# Tuning a nanobody against a MerR-type helix-turn-helix protein

The target is an HTH merR-type domain-containing protein from Bacillota, possibly a single domain of it: MLTIREVTELTGIAASTLRYYEKEGLLPHVKRNETGKRLYDDEDLSWIHFVTALRATGMPIAQIQKYVYLYKEGDSTIAERKMMMLHHKKEIEKSIRELYFNLDKINYKLALYDVLESQIERTNIKI

The starting binder is a 124-residue nanobody: QVKLEESGGGSVQTGGSLRLTCAASGRTDSLITMGWFRQAPGKEREFVSGIGKTGRKIGYADSVKGRFTISRDNAKNTVDLQMNSLKPEDTAIYYCAALPFYVKEWLEEYFAYWGQGTQVTVSS

Predicted structure:
Amino acid sequence: MLTIREVTELTGIAASTLRYYEKEGLLPHVKRNETGKRLYDDEDLSWIHFVTALRATGMPIAQIQKYVYLYKEGDSTIAERKMMMLHHKKEIEKSIRELYFNLDKINYKLALYDVLESQIERTNIKI
Amino acid sequence: QVKLEESGGGSVQTGGSLRLTCAASGRTDSLITMGWFRQAPGKEREFVSGIGKTGRKIGYADSVKGRFTISRDNAKNTVDLQMNSLKPEDTAIYYCAALPFYVKEWLEEYFAYWGQGTQVTVSS
Repeated sequence: MLTIREVTELTGIAASTLRYYEKEGLLPHVKRNETGKRLYDDEDLSWIHFVTALRATGMPIAQIQKYVYLYKEGDSTIAERKMMMLHHKKEIEKSIRELYFNLDKINYKLALYDVLESQIERTNIKI
Repeated sequence: QVKLEESGGGSVQTGGSLRLTCAASGRTDSLITMGWFRQAPGKEREFVSGIGKTGRKIGYADSVKGRFTISRDNAKNTVDLQMNSLKPEDTAIYYCAALPFYVKEWLEEYFAYWGQGTQVTVSS
């Protein structure tokens, strides 16, 4: 079992973020010792990384809370949890396509600056 | 995005020892579960040993309990398998495997990343 400090050192995730995850009910298995100190195992680390990935890919907190609620209901909700993940996968794929289109705009701007830099360089080289 | 490389395979006589190392590279911070599987000629690949990121959850196949010891070094991103009291039945290709999730059971189909394998041969 790891303390919150040890988890922060191991994962790079801030202690304030870990406390927020617990406060919002996003970590279903976090335990406390007899003095009230939070203790984390490998299952908790798996949940921490998973919740972090869902947030980083744009899943609203309310949807993550729904997923955790369904998880706690047990095997009867597996199909619904799968549908949530399938929907989120499609949203991530859409976001990836949008990023590629925006990257093309950046590449165009870089190509323009290459041309402009070469015009400046030609002027300097004439000497 | 994650690469696993096994080393330490080779040939030994019955009763000998070998130490296998799996080095993980890439996005290794999220690798929660790592382990070893093996495949003998003409047989299905089988679980040997597994270990969680904290080192608390450790598993062994019954056939290797007491002879094999798994360990993990998160700073080096390595997982080692110390194999003692080797038998001809331990002859196989040994594969390192990993995934970014906790698993309750060491089922082959759960593992996402695989090394290319290292040969272990135990002669009588």

The site includes the target's helical residues Leu10, Thr11, Asp42, Glu43, Leu45, Ser46, His49 and Phe50, along with the loop residues Leu2, Tyr40 and Asp41. All three of the nanobody's CDR loops reach this surface. Numbering is sequential along each chain and follows no antibody scheme. All structures and outcomes here are computational estimates, and none has been measured.

Each variant is built on the baseline, the best design so far, and compared with it.

## The loops around the target's Asp42 and Ser46

Q: What does T54N do in CDR2?

A: It is predicted to impair binding severely. The binder's Thr54 rests against the target's Leu2, Asp41 and Asp42, and hydrogen-bonds to Asp42 through both backbone and side chain. With asparagine, the nanobody cannot be placed reliably. A polar amide may be a poor neighbour for the target's Leu2.

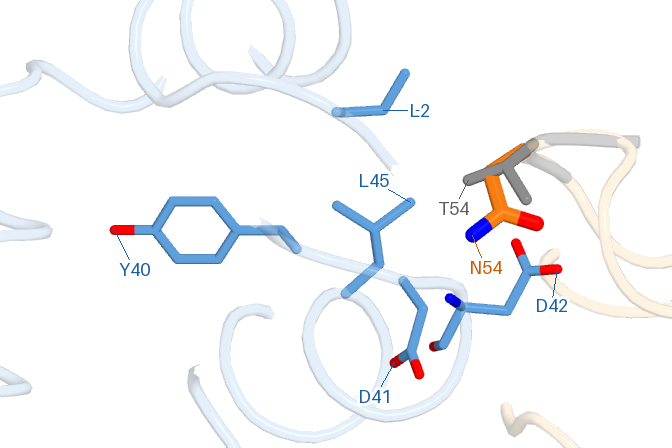
T54N is overlaid on the earlier pose, with the old side chain gray, the new one orange, and target residues including Leu2, Asp41 and Asp42 blue. Throughout, dashed lines are the polar contacts of just the one model drawn; a bond that most other predictions lack is treated as absent in the text.

Q: How does I32N fare in CDR1?

A: It ranks lower. The binder's Ile32 lies across the target's Asp42, Leu45 and Ser46. Asparagine trades that packing for a hydrogen bond to the Asp42 backbone, which apparently does not repay the loss.

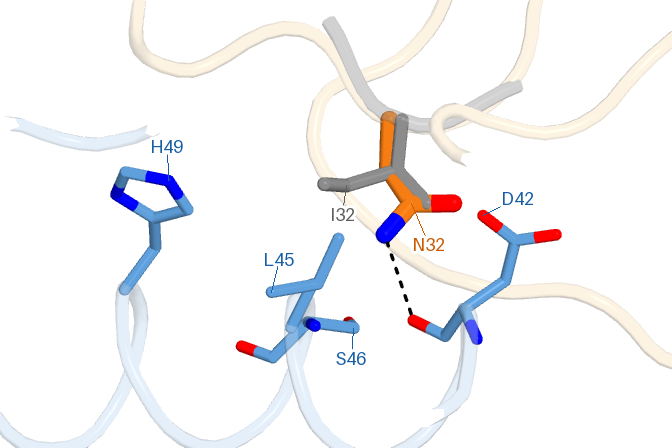
I32N is shown with the target's Asp42, Leu45, Ser46 and His49.

Q: What happens with D29S/K57I/P100Q/F101L?

A: The calculation disfavors the set. Leu101 loses the contact that Phe101 makes with the target's Phe50 and only grazes Ser46. Ile57 gives up a faint contact with Asp42, and the binder's Arg56 leaves the target's Met1. Positions 29 and 100 stay marginal. Losing the aromatic pair is a plausible cause, but no mutation is isolated.

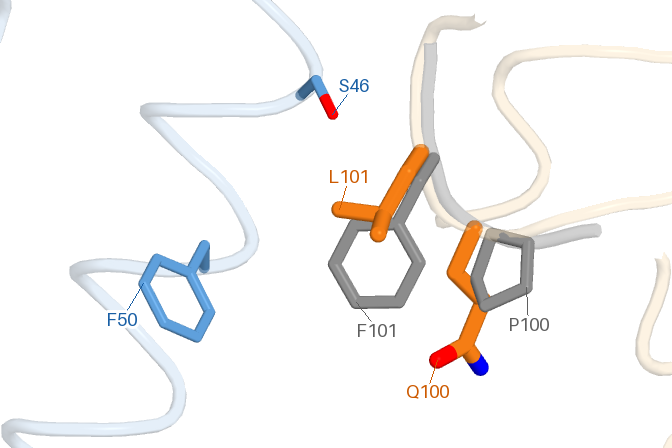
F101L and P100Q appear with the target's Ser46 and Phe50.

Q: And Y102D in CDR3?

A: Predicted binding diminishes sharply. The binder's Tyr102 leans on the target's Asp42 and Glu43 while its backbone hydrogen-bonds to Ser46. The variant has no dependable placement, probably because it removes a broad ring and brings negative charge beside acidic residues.

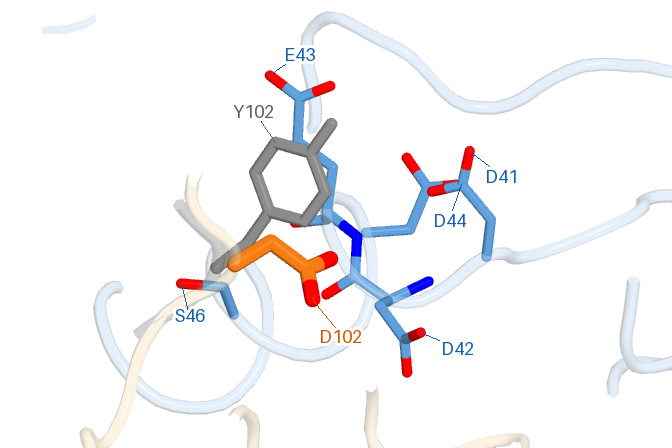
Y102D is overlaid on the earlier pose near the target's Asp42, Glu43 and Ser46.

Q: Back in CDR2, what comes of T54S?

A: This variant is less likely to bind, by the model. Serine keeps the hydrogen bonds to the target's Asp42 and the contact with Leu2, but no longer fits closely against Asp41 and Asp42. The binder's Asp29 gains a backbone hydrogen bond to the target's His49. Serine is threonine without its methyl group, so nonpolar bulk seems to matter at position 54.

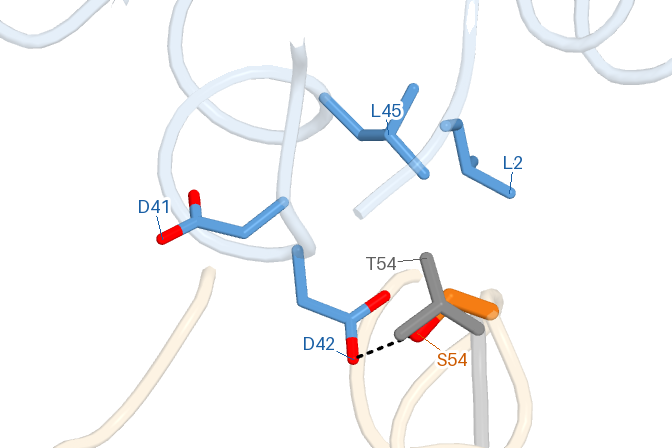
T54S is shown with the target's Leu2, Asp41, Asp42 and Leu45.

Q: What about T54P?

A: It ranks far lower, and no trustworthy complex emerges. Proline lacks an amide hydrogen and restricts the backbone, so it may break the main-chain hydrogen bond to the target's Asp42 or distort the loop.

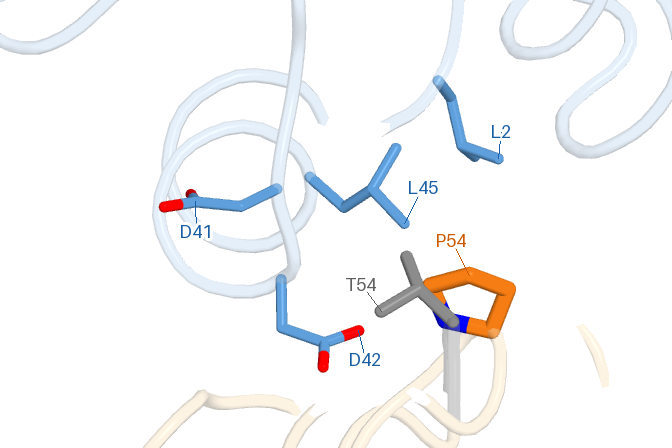
T54P is overlaid on the earlier pose beside the target's Leu2, Asp41, Asp42 and Leu45.

## CDR1 and the target helix carrying Leu45 and His49

Q: How does I32Q compare with the baseline?

A: It is strongly disfavored by the calculation. Isoleucine's fit against the target's Asp42, Leu45 and Ser46 gives way to an uncertain placement. A flexible, polar side chain appears to be a poor substitute for a compact hydrocarbon.

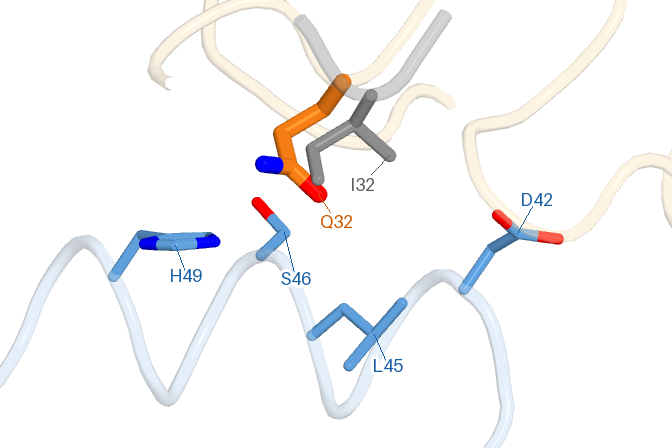
I32Q appears with the target's Asp42, Leu45, Ser46 and His49.

Q: What does an aromatic ring, I32Y, do here?

A: The model makes binding far less likely. No reliable arrangement replaces isoleucine's contacts. Tyrosine offers plenty of nonpolar surface, so the difficulty may be its size and shape.

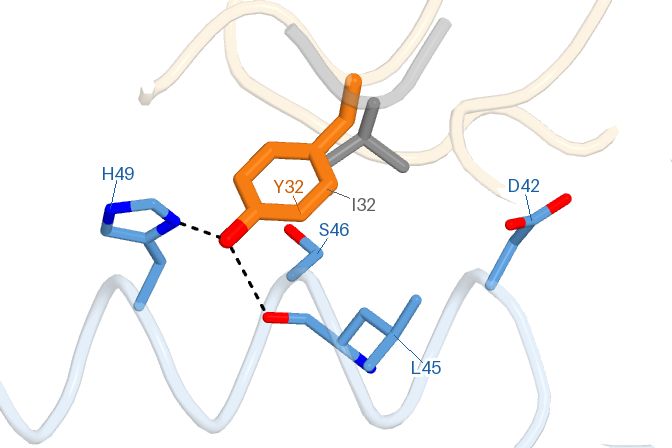
I32Y is drawn beside the target's Asp42, Leu45, Ser46 and His49.

Q: And a positive charge, I32K?

A: This too ranks far lower, with no convincing bound position. Lysine could in principle pair with the target's Asp42, but the variants at position 32 together suggest that a snug hydrophobic fit against Leu45 counts for more.

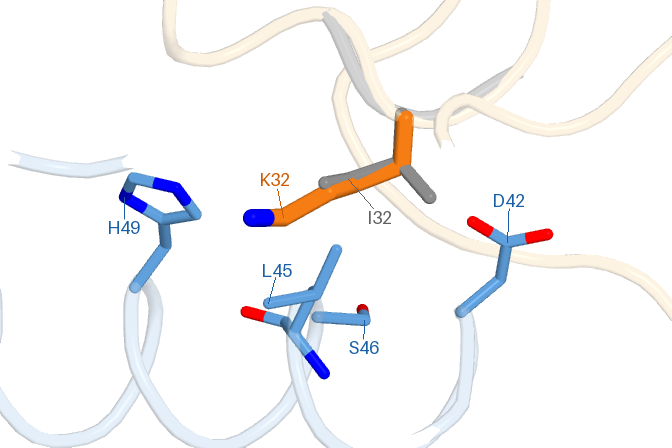
I32K is overlaid on the earlier pose with the target's Asp42, Leu45, Ser46 and His49.

Q: What is the effect of D29W?

A: It is predicted to diminish binding. The binder's Asp29 only brushes the target's His49, whereas tryptophan lies against Thr11 and His49 and makes a backbone hydrogen bond to His49. These added contacts do not explain the result.

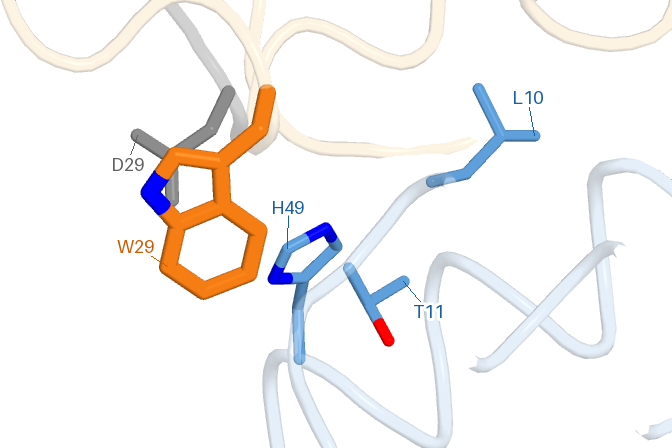
D29W is shown with the target's Leu10, Thr11 and His49.

## The target's Asp42 and the rim of the site

Q: What does G52T do in CDR2?

A: It is predicted to improve binding and becomes the baseline. The binder's Gly52 scarcely reaches the target's Asp42, while threonine both presses against it and hydrogen-bonds to it. A hydroxyl is a good donor for a carboxylate, and this one seems to occupy previously unused space.

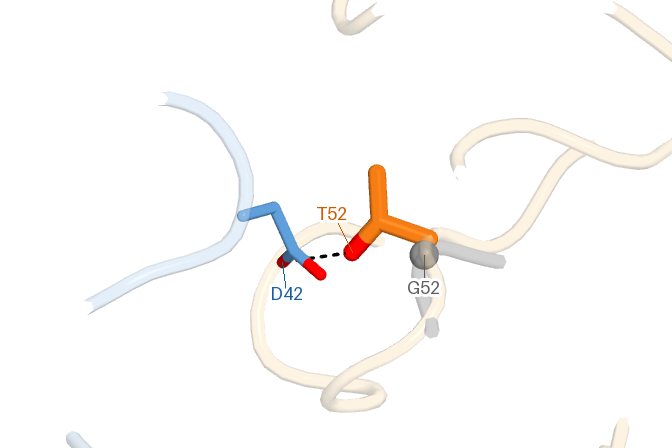
G52T appears beside the target's Asp42.

Q: How does S30T fare in CDR1?

A: The ranking is essentially unchanged, so Ser30 stays. Either side chain rests on the target's His49, and the extra methyl finds no new partner.

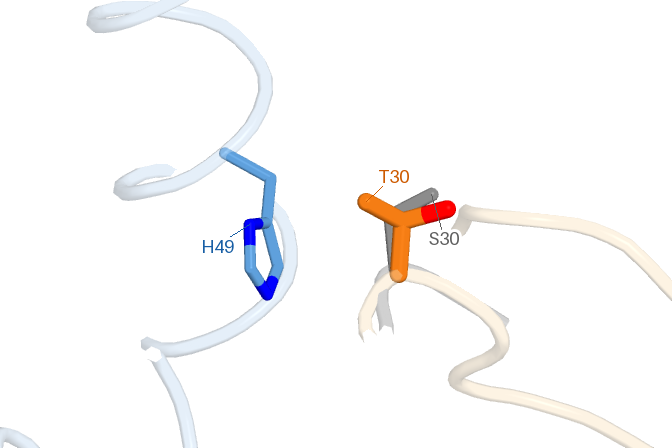
S30T is drawn with the target's His49.

Q: What follows from T52G/K53M/R56S/K57Y?

A: It ranks about level with the baseline and is not kept. Gly52 loses threonine's hold on the target's Asp42. Met53 preserves lysine's contacts with Leu10 and Leu45 and its backbone hydrogen bond to Asp42, suggesting that these do not need a charge. Ser56 only skims Met1 and Asp42, Tyr57 remains peripheral, and the binder's Ile32 shifts from Asp42 toward His49. The other mutations may offset the loss of Thr52, but their effects cannot be separated.

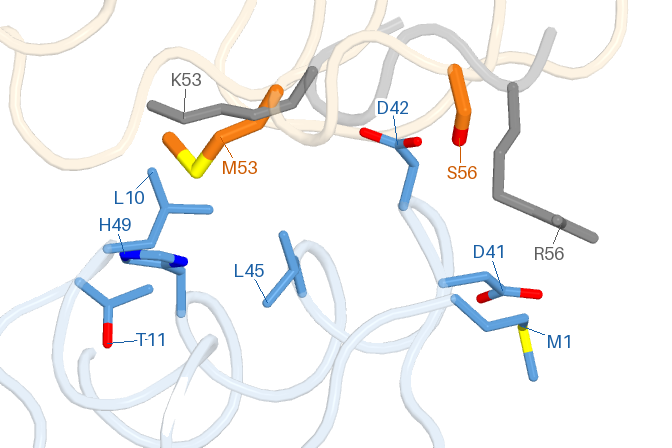
K53M and R56S are shown with target residues including Met1, Leu10, Asp42 and Leu45.

Q: What happens with T52V?

A: A large drop in binding is predicted. Valine still sits against the target's Asp42 but cannot hydrogen-bond to it, and the binder's Arg56 loses contact with Met1. Valine and threonine have nearly the same shape, which points to the hydroxyl. Crowding a carboxylate without offering a donor may cost more than leaving the space open, as glycine does.

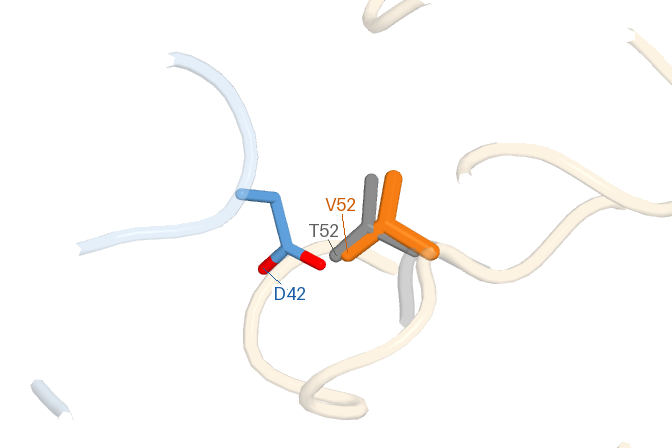
T52V appears beside the target's Asp42.

Q: What does P100R do in CDR3?

A: The calculation shows no clear preference, and Pro100 stays. Both residues make only glancing contact with the target's Ser46, so this position seems to contribute little directly.

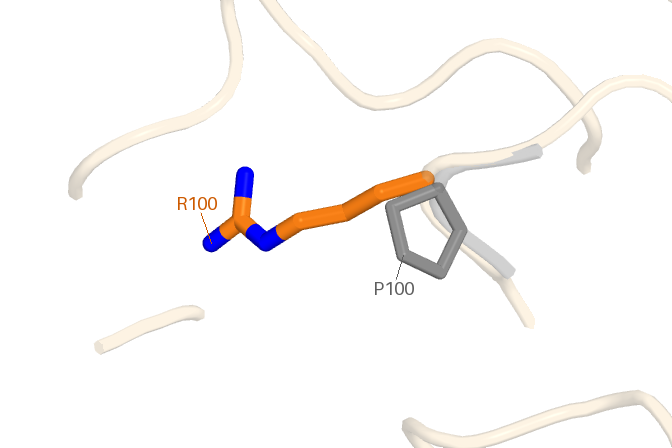
P100R is shown with no target residue near enough to draw.

Q: How about S30D in CDR1?

A: It is favored by the calculation and joins Thr52 in the baseline. Aspartate rests against the target's His49, just as serine does. An electrostatic attraction to the histidine is possible, but the unchanged contact leaves the reason open.

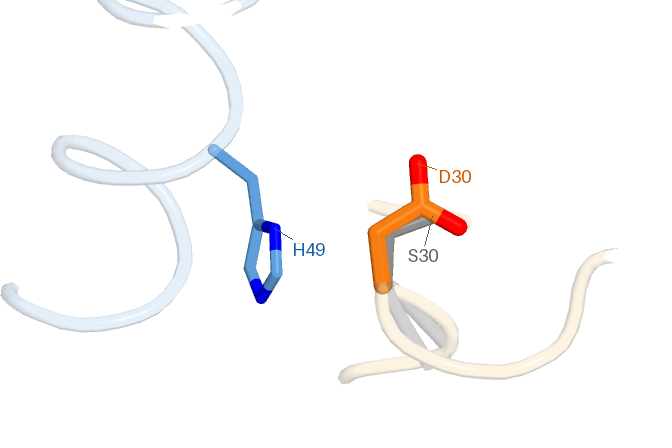
S30D is drawn with the target's His49.

Q: What comes of D29N/T54L/R56S/L99V?

A: The set is predicted to boost binding, and all four mutations are carried forward. The binder's Asn29 exchanges a faint contact with the target's His49 for a hydrogen bond to the Thr11 backbone. Leu54 gives up threonine's side-chain hydrogen bond to Asp42 but keeps the backbone one, and extends its packing from Leu2 and Asp42 to Asp41 and Leu45. The binder's Lys53 meanwhile loses contact with Leu45.

In the preceding baseline, the binder's Arg56 touches the target's Met1 and forms a salt bridge with Asp41. Ser56 instead hydrogen-bonds to Asp41 and Asp42 and adds a backbone bond to Asp42. Position 99 has no lasting target contact before or after. Leucine fits the idea that position 54 benefits from nonpolar bulk, though no single mutation can take the credit.

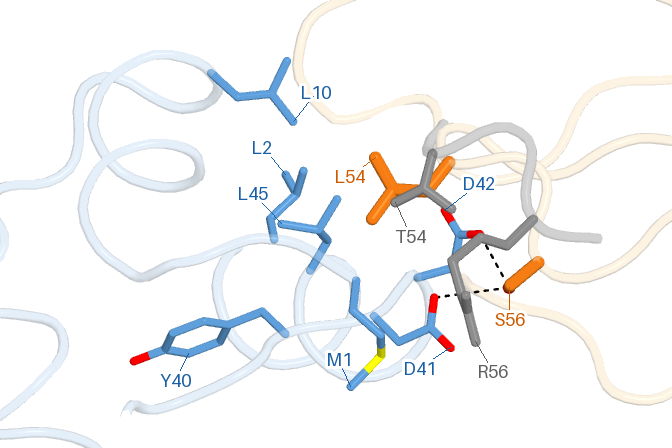
T54L and R56S appear with target residues including Met1, Leu2, Asp41, Asp42 and Leu45.

## The interface as a whole

The best design carries D29N/S30D/G52T/T54L/R56S/L99V, ranks far higher than the start and has a confidently predicted interface.

Its sequence is: QVKLEESGGGSVQTGGSLRLTCAASGRTNDLITMGWFRQAPGKEREFVSGITKLGSKIGYADSVKGRFTISRDNAKNTVDLQMNSLKPEDTAIYYCAAVPFYVKEWLEEYFAYWGQGTQVTVSS

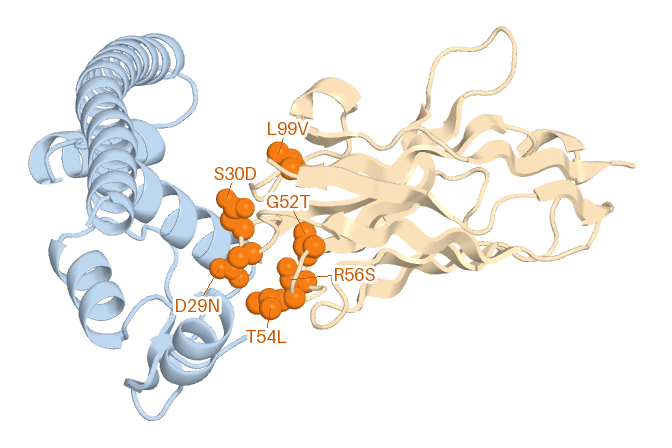
The final complex shows the target in pale blue and the binder in pale orange, with side chains that differ from the start as orange spheres.

The predictions favor a binder that surrounds the target's Asp42 with hydrogen-bond donors and covers the nonpolar surface beside it. In CDR2, that means threonine's hydroxyl at position 52 and backbone hydrogen bonds from positions 53 and 54. Position 53 offers a long side chain to the target's Leu10. Leucine at 54 and serine at 56 are favored as part of a set that also includes Asn29 and Val99.

In CDR1, the calculations prefer isoleucine at 32 over every alternative tried, and aspartate at 30 beside the target's His49. In CDR3, they favor keeping Tyr102 over the target's Asp42 and Glu43 and, less certainly, Phe101 against Phe50.

They disfavor polar, charged or bulky replacements at 32, valine at 52, asparagine, serine or proline at 54, aspartate at 102, and tryptophan at 29, even though that ring adds contacts.